The target was a nucleotide modification associated domain-containing protein from Pseudomonadota, or possibly one domain of it: MKIFSYVVARDFGFAPNPFHGFCTLATCKPLIRNAAELGDIIVGTAAAPRSNEIVFFMEVNEILTFDDYWNDVRFAVKKVNYVGSTKKAYGDNIYHTDENGSWIQEDSHHTNYDGSTSEENIATDTSSNRVLISNNFSYWGSKSPAIPPTLMELIKKGPGHKCNFPDEFKSEAKAWLMCQERGCFGAPSDWKN

The starting design was a 63-residue minibinder: SIAIKFLKYLMKKEVDWTYEEYLKAFSDFAKKNGYNFSPDELKKQVNKFLERFEDMSYSEYEQ

This is the structural model for those sequences.
């Protein structure tokens, strides 16, 4: 089992998307999405000035391709809907392929401002054709609690992620994470009024 | 592009790196791919890669 930890640079409920009973990582973090396996834990810590706080964790229960995620009825609610709630506006179920295998990017947080295709975000997001899915997660968002002092090594300094933790540390971190109440407890910290 | 090639190269590795490790790895990779960046250009290219793929908004000058 690996723990992947990184700083959630922008918390819009898009990556991670903690809504509708599943925490998903379907965009961003292509290196994590490529490397994580079933049973691995993803930890997101808060950006400055809250850098000692945890935004979320998820235990990876499922891994789907973008097409399988797109076509799975359980995740239809994660498709973008600008007429609905803010949760639906930040849906992360935005990639699928056409008949020729070419990527389709749905109008979303990752398209250009006018809804046109963002080549940069397609290149980033689809470089790993893996959606990480969890039904065993805690998302705090703007209500992020402090990380215990003994677990401060979870915090990545700078860009990228950490995943090379000593086994004893991973056991302590996992024990603490698994004691946390599951669910979605706060709004994304970068939502605006 | 060299950024996409580097990303795919990193997907074959266990990446848990400091900024300096990214800088060295990118420099070595760029040379193997026929690029000869000056030190300033190298840092610019690494920062661009990290902003695009690794959320560099928490970079050294923001942290």
């Amino acid at each position: 089992m690996k723990i992947f930890s990184y700083v959630v640079a922008r918390d819009f409920g898009f990556a991670p998307n903690p809504f509708h009973g599943f925490c998903t990582l379907a965009t961003c973090k292509p290196l994590i999405r490529n490397a994580a396996e079933l049973g691995d834990i993803i930890v997101g810590t808060a950006a400055a000035p809250r850098s000692n706080e945890i935004v979320f964790f998820m235990e990876v229960n499922e891994i789907l391709t973008f097409d399988d995620y797109w076509n799975d009825v359980r995740f239809a609610v994660k498709k973008v809907n600008y007429v609905g709630s803010t949760k639906k506006a930040y849906g992360d179920n935005i990639y699928h392929t056409d008949e020729n295998g070419s990527w389709i990017q749905e109008d979303s947080h990752h398209t250009n401002y006018d809804g046109s295709t963002s080549e940069e975000n397609i290149a980033t997001d689809t470089s790993s054709n893996r959606v990480l899915i969890s039904n065993n997660f805690s998302y705090w968002g703007s209500k992020s609690p402090a990380i215990p002092p003994t677990l401060m090594e979870l915090i990545k300094k700078g860009p990228g992620h950490k995943c090379n933790f000593p086994d004893e540390f991973k056991s302590e971190a996992k024990a603490w994470l698994m004691c946390q109440e599951r669910g979605c407890f706060g709004a994304p910290s970068d939502w605006k009024n | 592009s060299i950024a996409i090639k580097f990303l795919k190269y990193l997907m074959k590795k266990e990446v848990d790196w400091t900024y300096e490790e990214y800088l060295k790895a990118f420099s070595d990779f760029a040379k193997k791919n026929g690029y000869n960046f000056s030190p300033d250009e190298l840092k610019k290219q690494v920062n661009k890669f990290l902003e695009r793929f690794e959320d560099m908004s928490y970079s050294e000058y923001e942290q």

The site on the target combined a nonpolar patch at Pro30 and Leu31, a helical stretch from Glu120 to Ser127, and a loop from Lys156 to Asn164, with Lys2 and Lys29 supplying positive charge. All structures and binding outcomes here were predicted by modelling, and none was measured.

The substitution p.Met11Pro replaced a first-helix residue that lay against target Pro30, Asn34, Ser127 and Ser128 and hydrogen-bonded to Asn34 through its backbone. With this change, predicted affinity fell steeply. No reliable complex emerged, probably because proline distorts helices and cannot match methionine's reach.

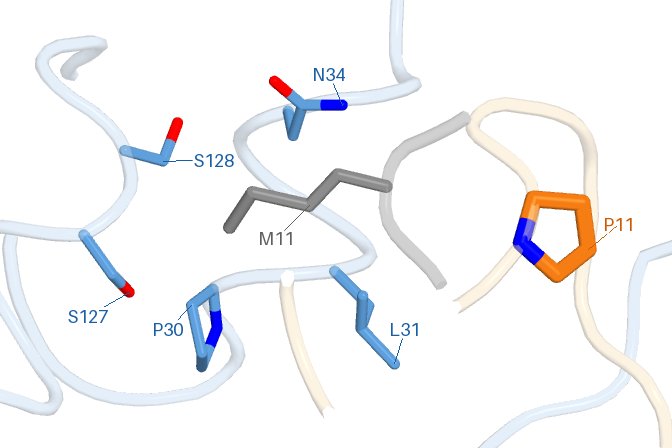
The p.Met11Pro variant is laid onto the earlier pose near target Pro30, Leu31, Asn34, Ser127 and Ser128, with the old side chain gray, the new one orange and target residues blue. Only one of the repeated predictions is pictured each time, with dashes for its possible hydrogen bonds; the description keeps to bonds found in a majority of the models.

Binder Leu10 rested on target Leu31. Variant p.Leu10Val was predicted to be strongly affinity-lowering. Valine still touched Leu31, but the binder shifted and lost contacts with target Thr124, Pro159 and Gly160. The shorter side chain may have kept its partner only by displacing the rest.

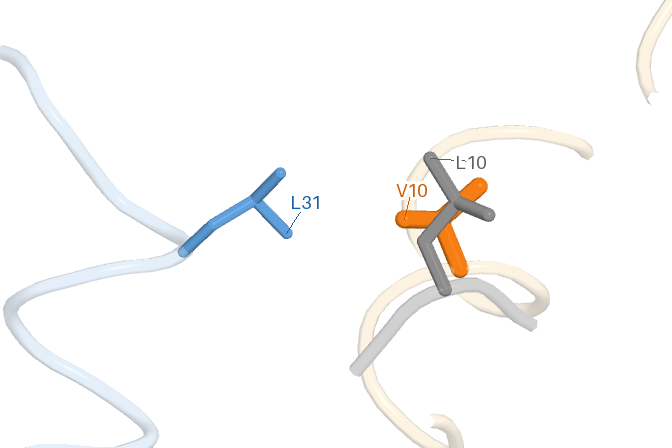
The p.Leu10Val substitution is shown beside target Leu31.

Next came p.Leu10Asn, at the same contact with target Leu31; modelled binding dropped sharply. The binder found no dependable placement. Asparagine approaches leucine in size, but its polar amide presumably suited this nonpolar neighbor poorly.

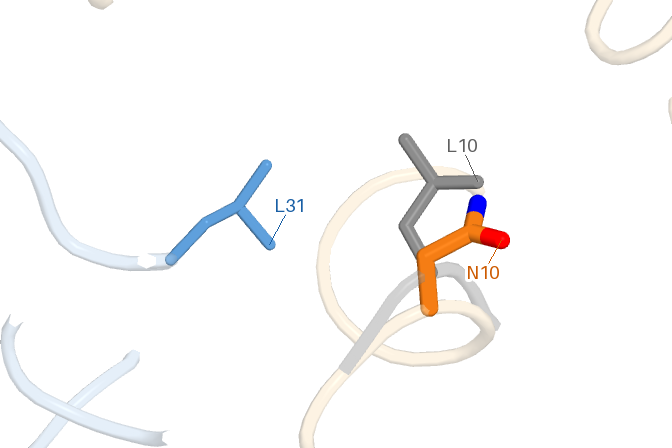
The p.Leu10Asn substitution is shown beside target Leu31.

In the binder's third helix, Arg52 leaned on target Glu120, and its backbone hydrogen-bonded to Thr124. For this binder, p.Arg52Gln was predicted to help binding, and the variant became the working design. The Thr124 bond survived. Arginine had formed no salt bridge with Glu120, so a smaller, neutral side chain perhaps fitted more easily at little cost.

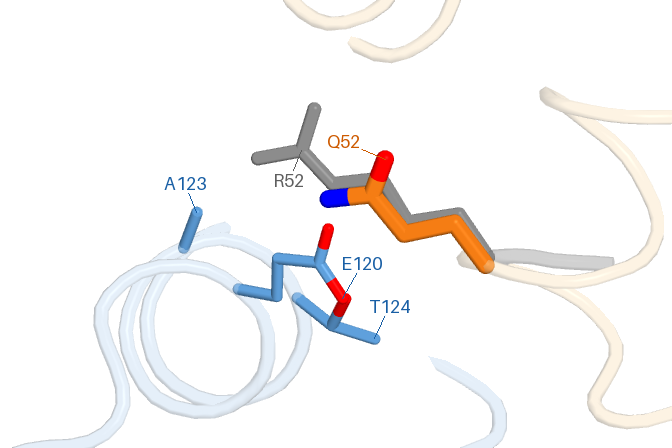
The p.Arg52Gln substitution is shown with target Glu120, Ala123 and Thr124.

Binder Glu54, in a loop, formed a salt bridge with target Lys29 and touched Gly160. By the model's reckoning, the p.Glu54Arg variant bound far more weakly than the working design. Arginine settled against target Ala9, and the shifted binder lost packing on Pro159. Charge reversal likely turned attraction to Lys29 into repulsion.

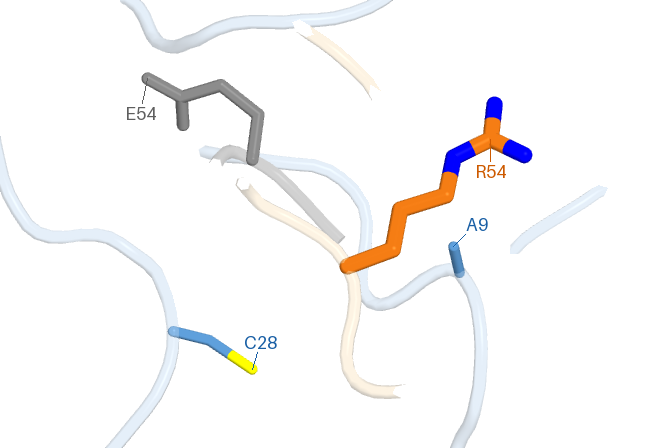
The p.Glu54Arg substitution is shown near target Ala9 and Cys28, with the old binder laid onto the new pose.

Through p.Leu10Tyr, an aromatic ring replaced the leucine resting on target Leu31, and predicted affinity fell greatly. No credible bound arrangement was found. Together with valine and asparagine, tyrosine suggested that this spot required leucine's shape as well as its hydrophobicity.

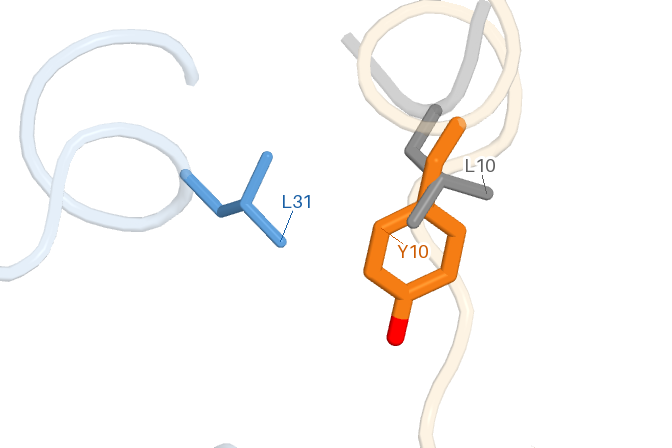
The p.Leu10Tyr substitution is shown beside target Leu31.

Binder Gln52 retained the backbone hydrogen bond to target Thr124. Variant p.Gln52Tyr was computed to be affinity-lowering. Tyrosine packed against and hydrogen-bonded to target Glu120, but the Thr124 bond vanished and the binder moved, losing contacts at Pro159 and Gly160. Accommodating the ring apparently cost more than it returned.

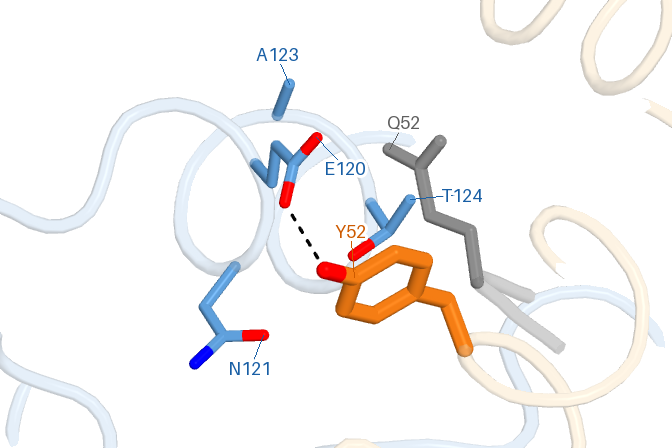
The p.Gln52Tyr substitution is shown with target Glu120, Asn121, Ala123 and Thr124.

Leu7, in the binder's first helix, covered target Pro30 and Leu31. When p.Leu7Val was tried, binding dropped heavily in the model. Valine reached Leu31 but not Pro30, and probably left the patch underfilled, despite a new contact between binder Tyr19 and target Pro159.

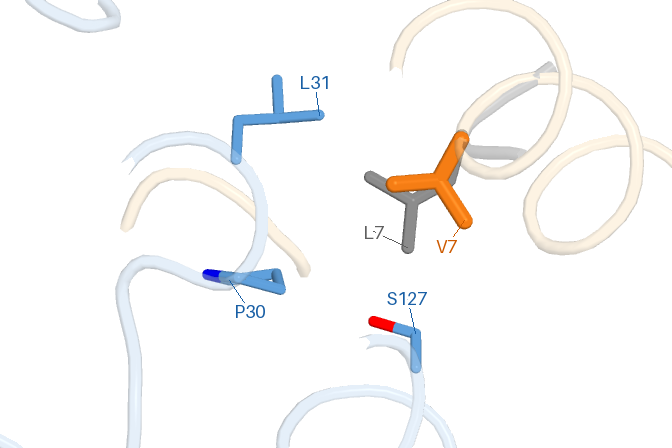
The p.Leu7Val substitution is shown with target Pro30, Leu31 and Ser127.

The substitution p.Leu7Thr placed a small polar residue where leucine had covered target Pro30 and Leu31. It was expected to hinder binding severely. Threonine only grazed target Leu31 and Ser127, and minor gains elsewhere evidently could not replace the nonpolar packing.

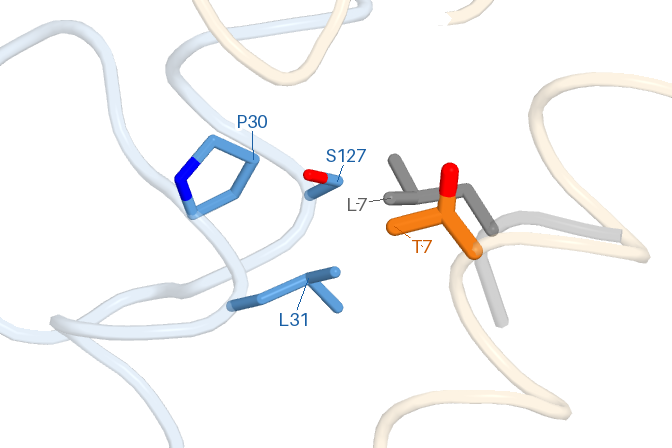
The p.Leu7Thr substitution is shown with target Pro30, Leu31 and Ser127.

Binder Trp17, in the loop after the first helix, hydrogen-bonded through its backbone to target Lys156. The model judged the p.Trp17Tyr variant a stronger binder, and it became the working design, with Gln52 retained. The bond persisted, and binder Val15 gained packing on target His161. Tyrosine's side chain made no target contact, so any benefit was probably indirect, perhaps through the loop's shape.

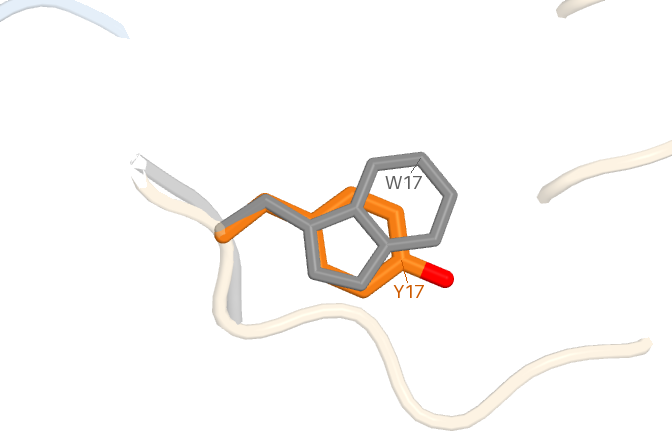
The p.Trp17Tyr substitution is shown, with no target residue close enough to draw.

With p.Leu7Tyr, the leucine over target Pro30 and Leu31 was enlarged, and predicted affinity declined steeply. Tyrosine touched both, packed on target Ser127, and hydrogen-bonded to the backbone of Pro30 and Ser127. However, binder Met11 lost its hold on Pro30 and Ser127, suggesting that the ring crowded out a useful neighbor.

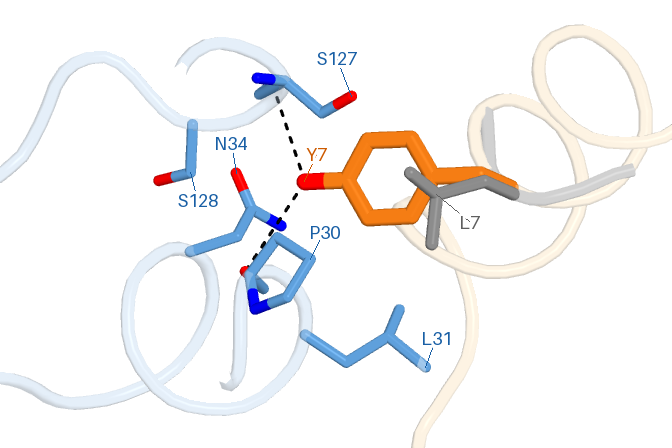
The p.Leu7Tyr substitution is shown with target Pro30, Leu31, Asn34, Ser127 and Ser128.

The binder's C-terminal Gln63 had no persistent contact with the target. Variant p.Gln63Glu was predicted to be roughly affinity-preserving and was not carried forward. Glutamate merely brushed target Gly158, and its charge presumably found little to engage.

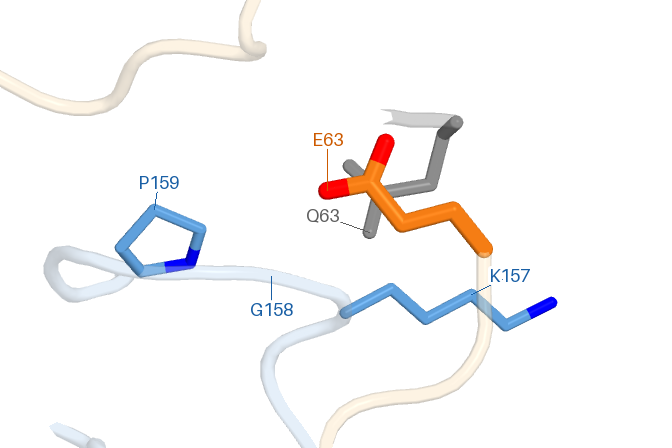
The p.Gln63Glu substitution is shown with target Lys157, Gly158 and Pro159.

Binder Glu14 formed a salt bridge with target Lys2 and lay against Asn164. On trying p.Glu14Ala, the model indicated much weaker binding. It could not place the binder with confidence. Alanine offered neither charge nor reach, so an anchor for the loop had likely been lost.

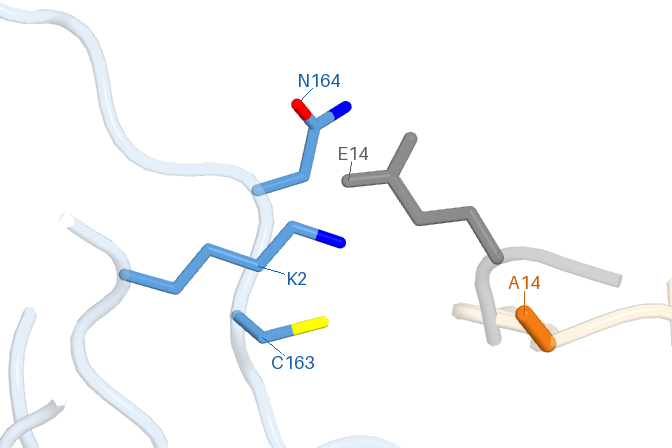
The p.Glu14Ala substitution is shown with target Lys2, Cys163 and Asn164.

Binder Val15 packed on target His161 and hydrogen-bonded to it through its backbone. Here p.Val15Glu was predicted to hinder binding. Glutamate only skimmed target His161, Cys163 and Asn164. Binder Asp16 gained contacts, but the salt bridge to target Lys2 and the hydrogen bond to Asn34 disappeared. Another acid between Glu14 and Asp16 may have unsettled the binder's loop.

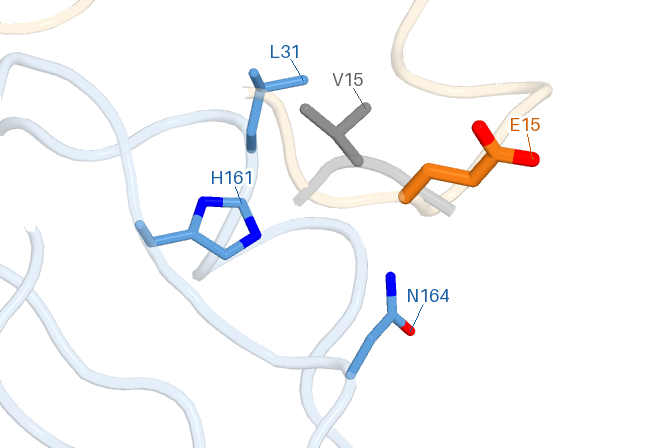
The p.Val15Glu substitution is shown with target Leu31, His161 and Asn164.

Binder Asp16 lay against target Lys162 and Asn164 and hydrogen-bonded to the backbone of Cys163 and Asn164. By the model's estimate, the p.Asp16Leu variant was far weaker than the working design. Leucine scarcely met target Lys156 and His161, and the neighboring bonds to Lys2 and His161 were lost. Its side chain cannot accept hydrogen bonds, which probably loosened the pairing of the loops.

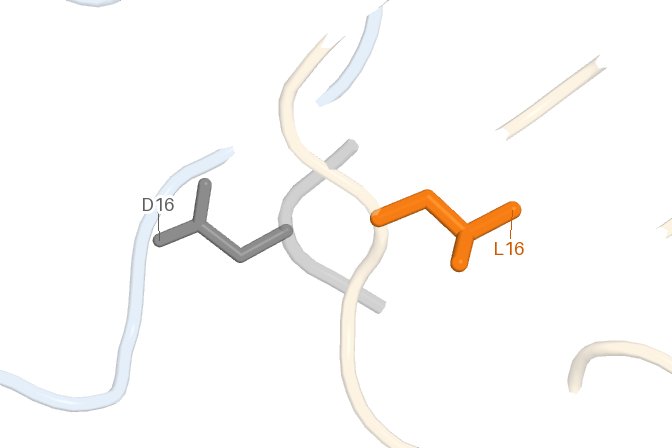
The p.Asp16Leu substitution is shown with the old binder laid onto the new pose and no target residue close enough to draw.

The substitution p.Gln63Tyr altered the terminal glutamine, which lacked a steady target partner, and predicted affinity held about level. Tyrosine lay against target Pro159, but a contact from a presumably mobile chain end seemed worth little. The working design kept Gln63.

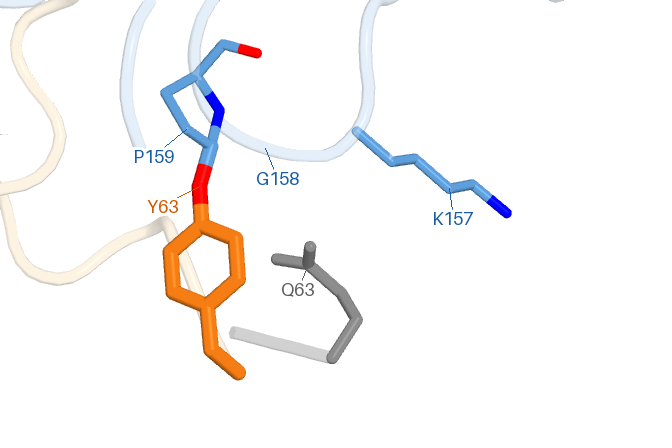
The p.Gln63Tyr substitution is shown with target Lys157, Gly158 and Pro159.

Binder Tyr17 met target Lys156 through a backbone hydrogen bond. Variant p.Tyr17Leu was modelled as affinity-lowering. The bond remained, and binder Asp55 newly touched target Cys28, so the contacts did not explain the decline.

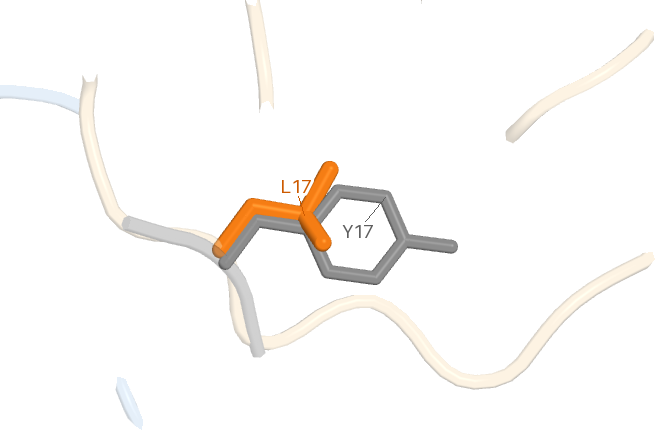
The p.Tyr17Leu substitution is shown, with no target residue close enough to draw.

Binder Met11 packed on target Pro30, Asn34 and Ser127, with a backbone hydrogen bond to Asn34. With p.Met11Lys, computed binding dropped drastically. No trustworthy complex formed. Lysine is similarly long and flexible, but its charge was probably costly to bury beside Pro30.

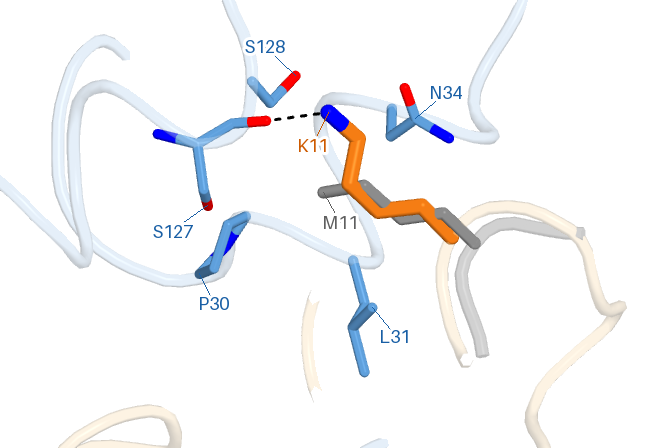
The p.Met11Lys substitution is shown with target Pro30, Leu31, Asn34, Ser127 and Ser128.

The best design overall carried p.Trp17Tyr and p.Arg52Gln. It was predicted to bind far better than the starting design, with a confidently modelled interface.

Its sequence was: SIAIKFLKYLMKKEVDYTYEEYLKAFSDFAKKNGYNFSPDELKKQVNKFLEQFEDMSYSEYEQ

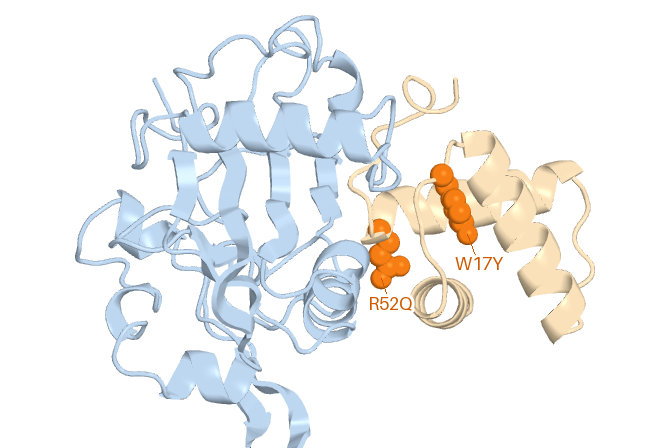
The final complex is shown with the target pale blue, the binder pale orange and the side chains that differ from the start as orange spheres.

For this target, the predictions favored a closely fitted nonpolar helix face, with binder Leu7, Leu10 and Met11 covering target Pro30 and Leu31. Shorter, polar or aromatic replacements for the leucines fared badly, as did proline or lysine for the methionine. Around this core they favored acidic binder residues: Glu14 for target Lys2, Glu54 for Lys29, and Asp16 for the backbone of Cys163 and Asn164. An uncharged Val15 suited target His161 better than another acid.

The predictions also preferred tyrosine to tryptophan or leucine at binder position 17, and glutamine to arginine or tyrosine at position 52, where the final model showed packing on target Glu120 alongside the Thr124 bond. Binder Leu50, Met56 and Tyr61 against target Pro159, and Phe53 against Thr124, contributed further packing but were never substituted, while position 63 tolerated both changes tried. Above all, the predictions favored avoiding substitutions that won a local contact by displacing established ones.